Nanobody edits against holo-[acyl-carrier-protein] synthase

The target is bacterial holo-[acyl-carrier-protein] synthase, the enzyme that attaches the phosphopantetheine arm to acyl carrier protein. The site is a mostly helical patch formed largely by the N-terminal part of the chain.

Target sequence: MEIFVGNDIIEVSRIANLIENVKFLHRVFSDAEIEYCEDKANKAQNYAARFAAKEAVFKALSSKLESNYSINWKDISIEKDDNGRPIIVLYNHSEIFDNYRFDVSLSHVSDYAVANVVMYSKN

The starting binder is a 114-residue nanobody: QVQLVESGGGLVQAEGSLRLSCLVSGDISSYYLMGWYRQAPGKQREFVARINSEGGTSYADSVRGRFTISKDNSKKTLYLQMGSLQPEDTAVYYCRLIQGGSYWGQGTQVTVSS

This is the structural model for those sequences.
Amino acid sequence: MEIFVGNDIIEVSRIANLIENVKFLHRVFSDAEIEYCEDKANKAQNYAARFAAKEAVFKALSSKLESNYSINWKDISIEKDDNGRPIIVLYNHSEIFDNYRFDVSLSHVSDYAVANVVMYSKN
Amino acid sequence: QVQLVESGGGLVQAEGSLRLSCLVSGDISSYYLMGWYRQAPGKQREFVARINSEGGTSYADSVRGRFTISKDNSKKTLYLQMGSLQPEDTAVYYCRLIQGGSYWGQGTQVTVSS
Repeated sequence: MEIFVGNDIIEVSRIANLIENVKFLHRVFSDAEIEYCEDKANKAQNYAARFAAKEAVFKALSSKLESNYSINWKDISIEKDDNGRPIIVLYNHSEIFDNYRFDVSLSHVSDYAVANVVMYSKN
Repeated sequence: QVQLVESGGGLVQAEGSLRLSCLVSGDISSYYLMGWYRQAPGKQREFVARINSEGGTSYADSVRGRFTISKDNSKKTLYLQMGSLQPEDTAVYYCRLIQGGSYWGQGTQVTVSS
């Protein structure tokens, strides 16, 4: 079993400012993520955690990415399972994602969000 | 402040059709997401359908293949075409508009009789 780790930490205030730009929002976040986060009182923290999770996914993938791969930010979608646990849903890049599983843990305090991602081979 | 007004609800027999409209007081071409939600008595509000600014659509599994979301920017209107209606589709239907926050309509009642 191959195991890869990515993490990222981000300032919530940076994301709070960036998400006021509709083009940034559309480019970075999936429609499912926007729908979820816009319903939350602490939406900036929720967006920041998801941004950090996407960064963490890119870092975990870095050893497997070829120079001609193009993975859009919004194709890495952080959503919830039936129990409310964060999960990674991957769009449009099935070959890479057919071979690996992703698991994620999110945390934040008032000023920062952090995400930890584990990518591992299915077999 | 944007205003959203739903219309087109009513009483319909099972297997019937309705088209809901959501008239928006302002331009809708730049809004990031627009959608329909519904709430049956005693239940939480649930997602039905959404359409993004690029025309991409998504549907709840319970309505996929029966309902169609669309918008007309010139008429400032979001639509939900509902076909093959069943009693479990009975609910108050709300439109939602997302642009830097969420705006909700007042809702329109849809009642499907058996």

All structures and binding outcomes here come from prediction, and none is measured. Numbering is sequential along each chain, with no antibody scheme. Every edit is on the binder, and each variant is built on and compared with the best design so far. Initially that is the starting nanobody, which has no reliable modelled placement on the target.

The first variant combines L33G in CDR1 with R50K in CDR2. Basically, the pair pushes predicted binding downward. It removes a hydrophobic side chain and swaps one positive group for another, but neither complex is placed reliably, so contacts can't explain the drop. Both edits are discarded.

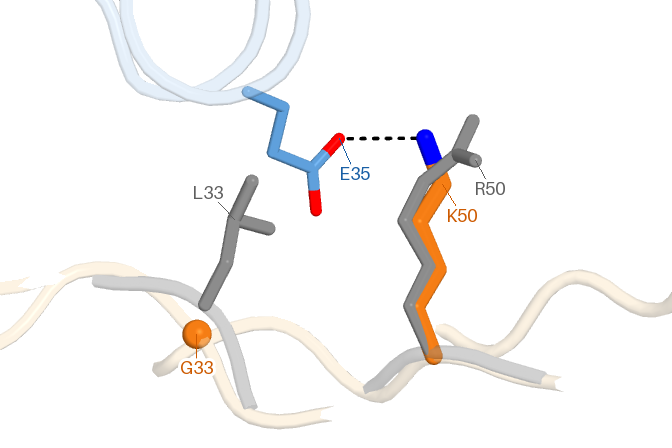
L33G and R50K near target E35, with the old binder laid onto the new pose; old side chains are gray, new ones orange and target residues blue. In every panel, a dashed line is a polar contact in that particular model; the text counts only contacts that most of the models share.

For the variant with S53Y in CDR2 and Q99L in CDR3, binding to the target probably improves a great deal. A credible complex appears, with Y53 against target H26 and L99 against target H26, I34 and E38. An aromatic ring and a leucine plausibly offer better surfaces for burying histidine and isoleucine than the polar originals. The credit can't be split between the edits, and both carry forward.

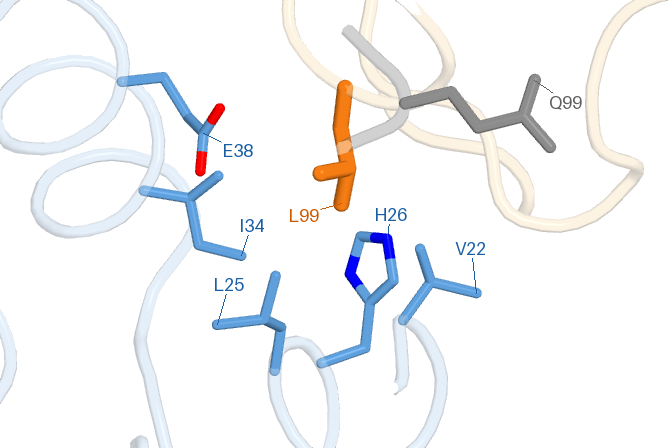
Q99L with target V22, L25, H26, I34 and E38.

When G100T is introduced in CDR3, the modelled complex is much weaker. The glycine has no consistent target contact, and with threonine the binder loses its reliable placement. A branched side chain restricts the backbone, which may not suit the loop in this design, but the contacts don't settle it. Glycine stays.

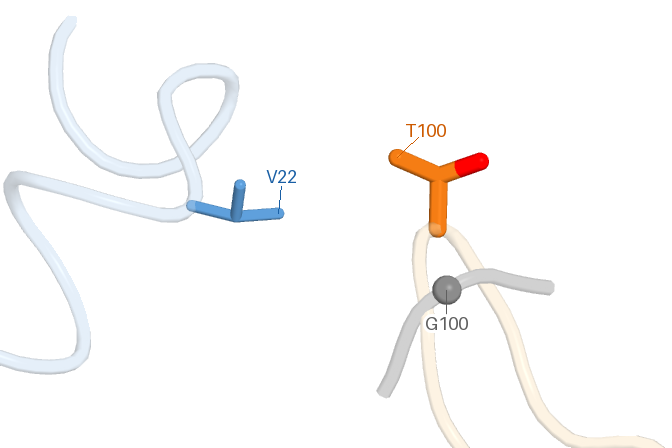
G100T near target V22, with the variant laid onto the earlier design's pose.

Basically, Y31F in CDR1 sends expected binding down. Y31 lies against target V22 and K23 and hydrogen-bonds to H26 through its backbone, whereas F31 holds no lasting contact. Binder Y32 picks up V22, but binder R50 loses target A32. Only a hydroxyl has gone, which suggests that a polar tip helps here. The edit is dropped.

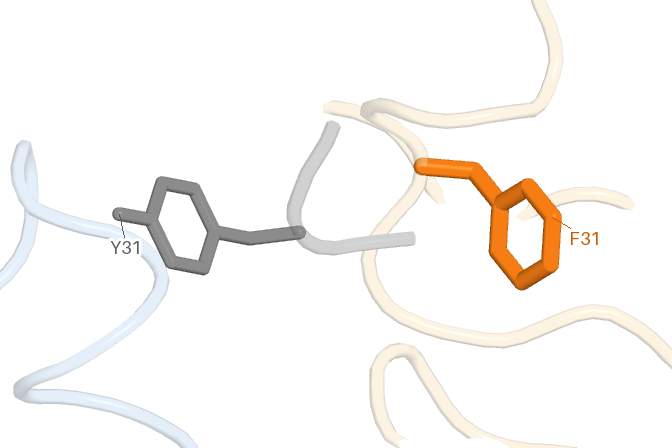
Y31F, with the old binder laid onto the new pose and no target residue close enough to draw.

For the G56I variant, in CDR2, predicted binding improves. The glycine makes no regular contact, and the isoleucine only grazes target D31. It may add a little cover at the interface edge or steady the loop, though so light a touch explains little. I56 joins the best design so far.

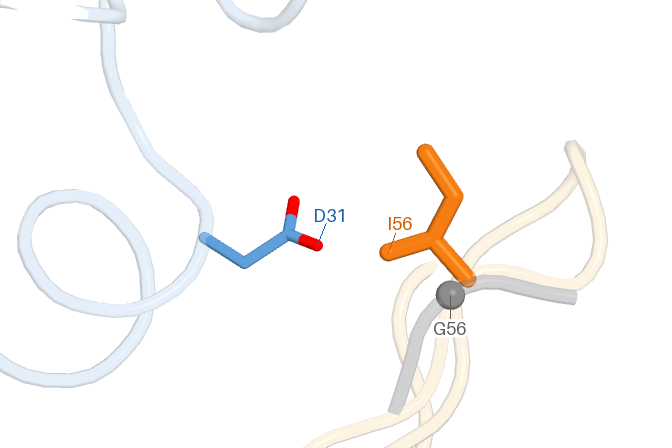
G56I beside target D31.

When S29A goes into CDR1, the computed complex is far weaker. S29 brushes target V22, and alanine loses even that. Binder Y31 also loses its hydrogen bond to target H26, and L99 comes off H26 and I34. My inference is that the serine hydroxyl helps shape CDR1, with consequences for neighboring contacts. Serine is retained.

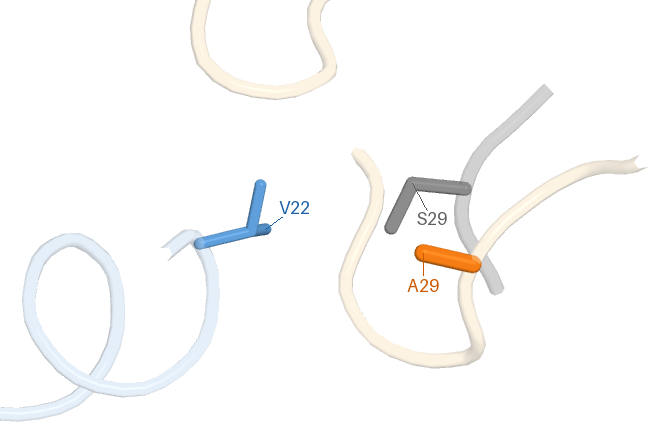
S29A beside target V22.

Basically, I98D in CDR3 lowers predicted binding. I98 rests against target E35 and E38, while the aspartate sits against I34 instead. CDR1 gains some packing, but Y31 loses its hydrogen bond to target H26, and L99 leaves V22 and H26. A carboxylate is probably a poor replacement for a hydrophobic group beside glutamates. The edit is not kept.

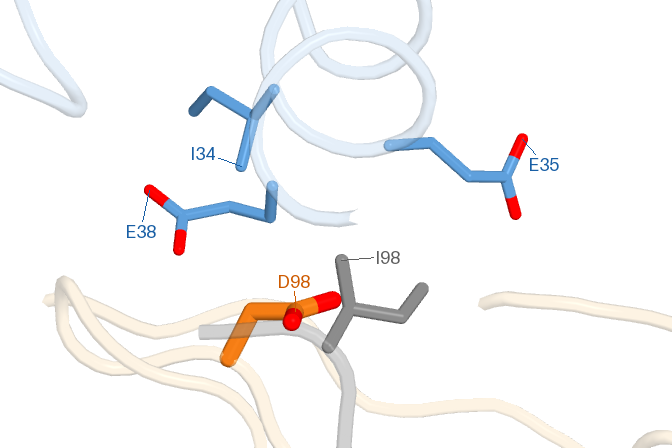
I98D among target I34, E35 and E38.

For the I98V variant, binding probably deteriorates sharply. Valine keeps target E38 but loses E35, and neighboring L99 loses H26, I34 and E38. New hydrogen bonds, from binder R96 to the target E35 backbone and from binder S102 to target D39, don't compensate. Valine is just one carbon smaller, so exact fit seems to matter as well as hydrophobicity. Isoleucine stays.

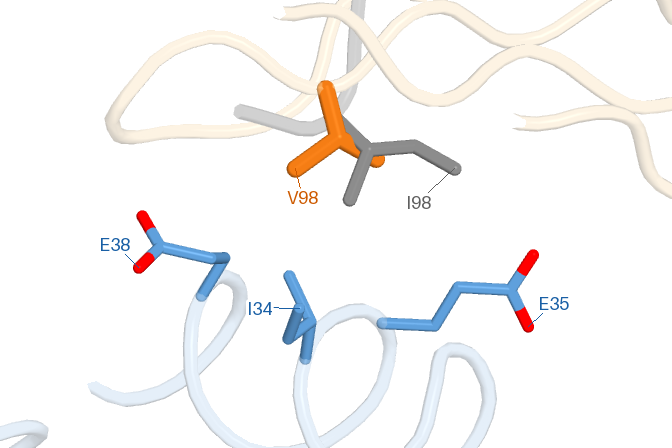
I98V with target I34, E35 and E38.

When L33R is introduced in CDR1, the predicted complex is much weaker. L33 sits against target D31 and I34, and with arginine there is no trustworthy placement at all. Nearby acidic residues might make a positive charge look attractive, but a long, charged side chain probably can't fill the leucine's compact space. L33 remains.

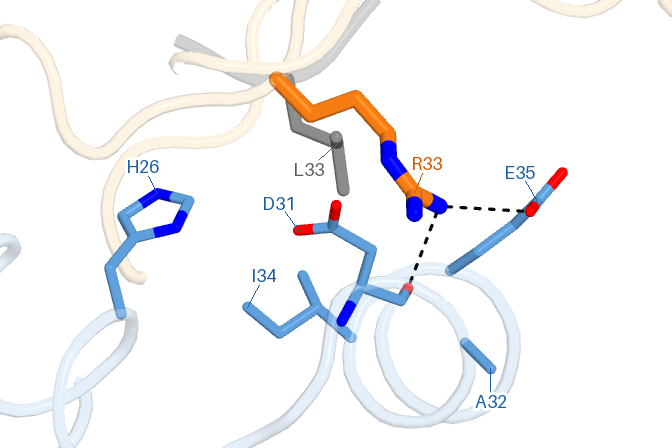
L33R with target H26, D31, A32, I34 and E35.

Basically, Y31L drives modelled binding a long way down. Leucine still touches target V22 and K23, but the backbone hydrogen bond to H26 disappears, and binder L99 loses H26, I34 and E38. Binder R96 gains a hydrogen bond to the target E35 backbone. As with phenylalanine, a purely nonpolar side chain seems insufficient here, and the edit is dropped.

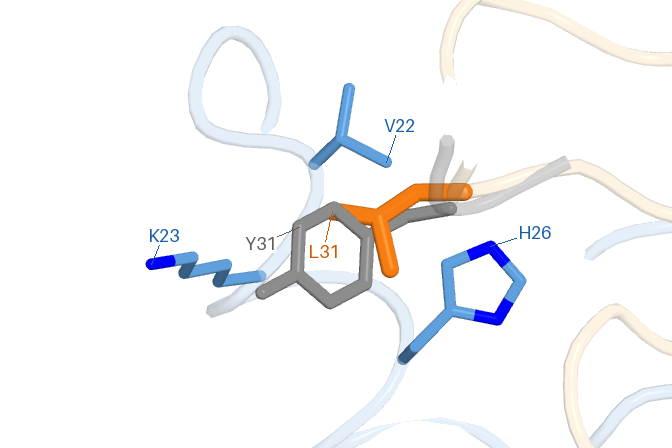
Y31L with target V22, K23 and H26.

For the Y31E variant, binding to the target probably improves. Glutamate lies against target K23 and H26, giving up the tyrosine's V22 contact and backbone bond. The backbones of binder I98 and L99 now hydrogen-bond to H26, although packing is lost between Y53 and H26, I98 and E35, and L99 and V22. A negative charge plausibly suits the neighborhood of target K23 and R27, and CDR3 may benefit from the rearrangement. E31 carries forward.

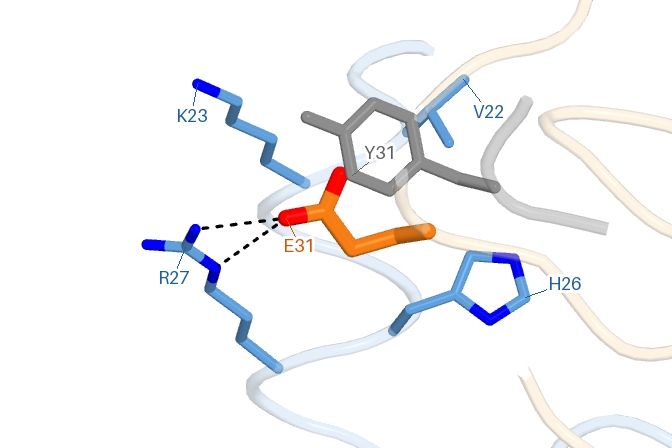
Y31E with target V22, K23, H26 and R27.

When I98T is introduced, the computed complex is far weaker. Isoleucine in this design contacts target I34 and E38 and makes its backbone bond to H26. Threonine touches E35 and E38 but loses both I34 and that bond. Despite some new packing elsewhere, binder E31 leaves H26, and framework residues Y37 and F47 come off target E35. Isoleucine's nonpolar bulk again looks important, and it stays.

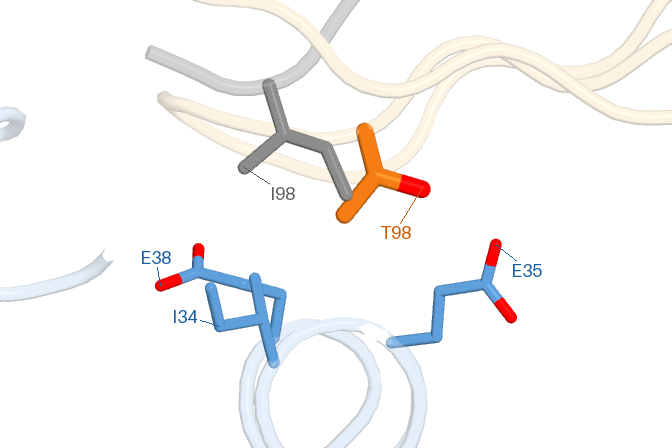
I98T with target I34, E35 and E38.

Basically, E31D together with N52S in CDR2 pushes predicted binding steeply downward. Beforehand, E31 contacts target K23 and H26, while N52 touches and hydrogen-bonds to target D31. Afterward, the binder has no dependable placement. Both side chains get shorter and may fall short of their partners, but neither edit can be blamed alone. Both are discarded.

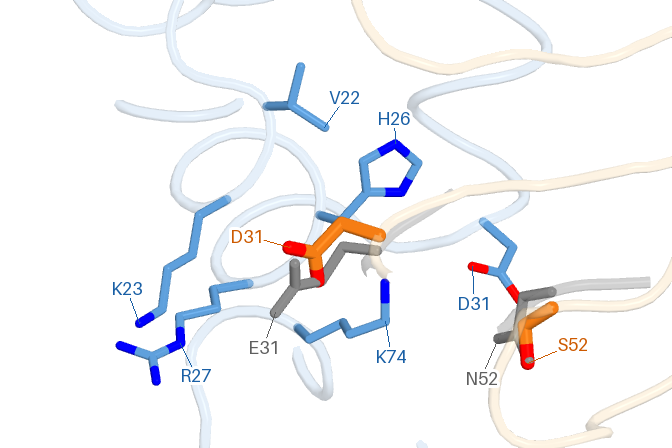
E31D and N52S with target V22, K23, H26, R27, D31 and K74.

For the Y53F variant, expected binding deteriorates. Y53 lightly touches target H26, R27 and K74. Phenylalanine keeps only the faint H26 and K74 contacts, and binder I98 loses its backbone bond to H26. The hydroxyl probably suits this polar, basic edge better than a bare ring does, so tyrosine is retained.

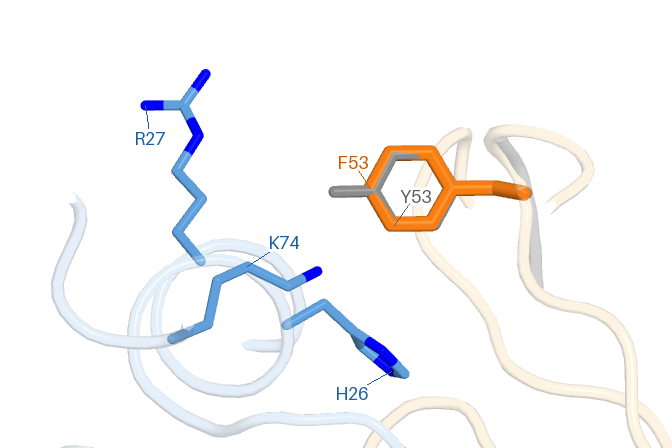
Y53F with target H26, R27 and K74.

When L33F is introduced, the modelled complex is much weaker. Phenylalanine touches the same target D31 and I34 as leucine, and binder Y53, R96 and L99 gain packing. However, binder E31 comes away from target K23 and H26, and I98 loses its bond to H26. The larger ring may shift the binder, which would fit the poor showing of arginine. Leucine stays.

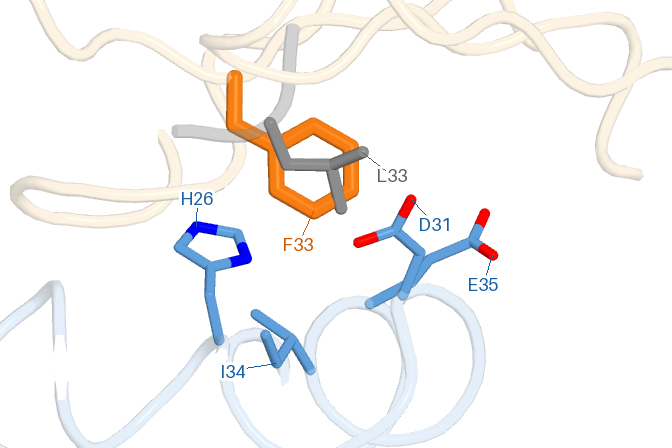
L33F with target H26, D31, I34 and E35.

Basically, R50S moves predicted binding almost nowhere. R50 lies against target D31 and A32 and forms a salt bridge with E35. Serine replaces all that with a hydrogen bond to E35, while binder Y37 loses its packing there. The salt bridge therefore looks dispensable, at least when another polar contact replaces it. The best design so far keeps R50.

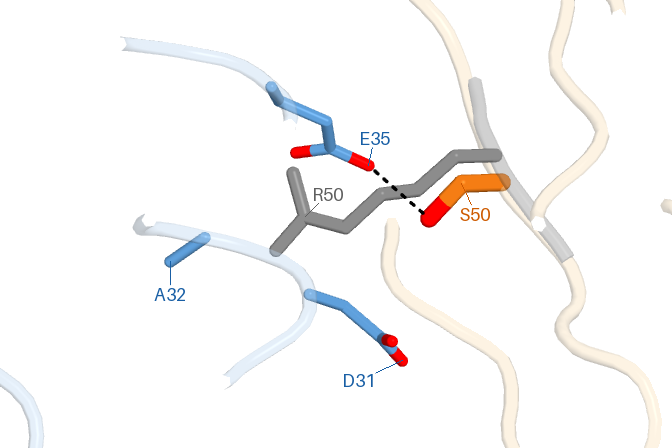
R50S with target D31, A32 and E35.

For the G100T variant, now made on the current design, binding probably improves. Glycine only skims target I19, V22, L25, E38 and K43. Threonine settles against E20 and V22 and hydrogen-bonds to K43 through its backbone, while binder S29 gains firmer contact with V22. The same edit did badly before G56I and Y31E were present, so I infer that they leave CDR3 positioned to use the extra side chain. T100 carries forward.

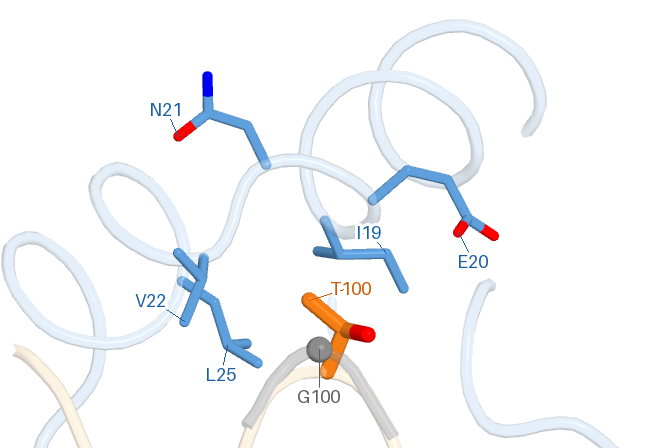
G100T with target I19, E20, N21, V22 and L25.

When G101H is introduced in CDR3, the predicted complex is essentially no different. Glycine and histidine both just brush target E38 and K43. The position probably lies at the rim, where a ring fits without contributing much. Glycine is kept.

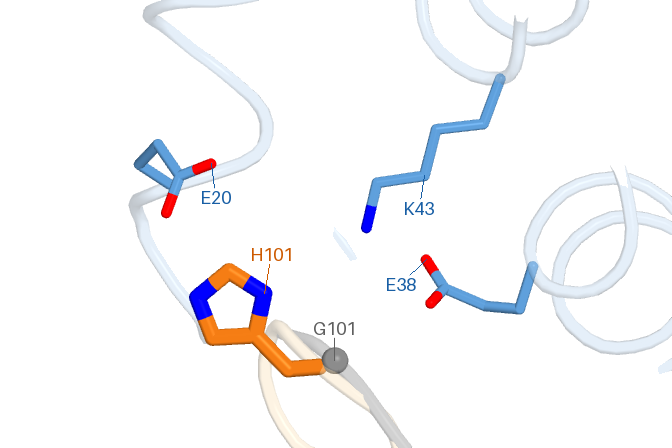
G101H with target E20, E38 and K43.

Basically, N52H pushes computed binding far downward. Asparagine touches and hydrogen-bonds to target D31, whereas histidine bonds to K74 instead. Binder R50 and I98 gain packing against target E35, and Y37 loses it. The small amide seems well matched to D31, and the substitute bond doesn't make up for it. N52 stays.

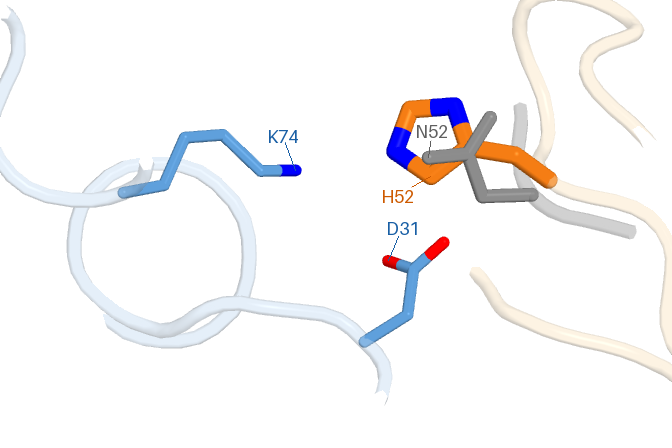
N52H with target D31 and K74.

The best design overall carries Y31E, S53Y, G56I, Q99L and G100T. It has a confidently modelled interface and is predicted to bind far better than the start.

Final sequence: QVQLVESGGGLVQAEGSLRLSCLVSGDISSEYLMGWYRQAPGKQREFVARINYEGITSYADSVRGRFTISKDNSKKTLYLQMGSLQPEDTAVYYCRLILTGSYWGQGTQVTVSS

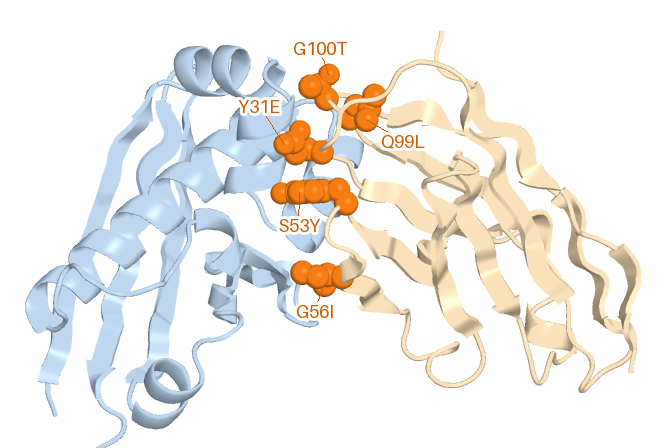
The whole final complex, with the target pale blue, the binder pale orange and the side chains that differ from the start as orange spheres.

So what do the predictions favor against this target? They favor a CDR3 whose backbone hydrogen-bonds to target H26 at positions 98 and 99, with isoleucine at 98 covering target I34 and E38, and leucine at 99. Threonine at 100 adds contact with target E20, V22 and K43, but helps only in the later background. In CDR1, they favor serine at 29 by target V22, leucine at 33 against D31 and I34, and glutamate at 31, which in the final model forms a salt bridge with R27.

The target's acidic residues are met by binder N52 at D31, by Y37, F47 and R50 at E35, and by an R96 salt bridge at D39. Tyrosine at 53 and isoleucine at 56 are favored at the edge, while positions 50 and 101 show some tolerance. The predictions argue against smaller or polar residues at 98, bulkier ones at 33 or 52, purely nonpolar ones at 31, and removing the hydroxyl at 29 or 53. Above all, be wary of edits that gain scattered contacts while loosening the hold on target H26.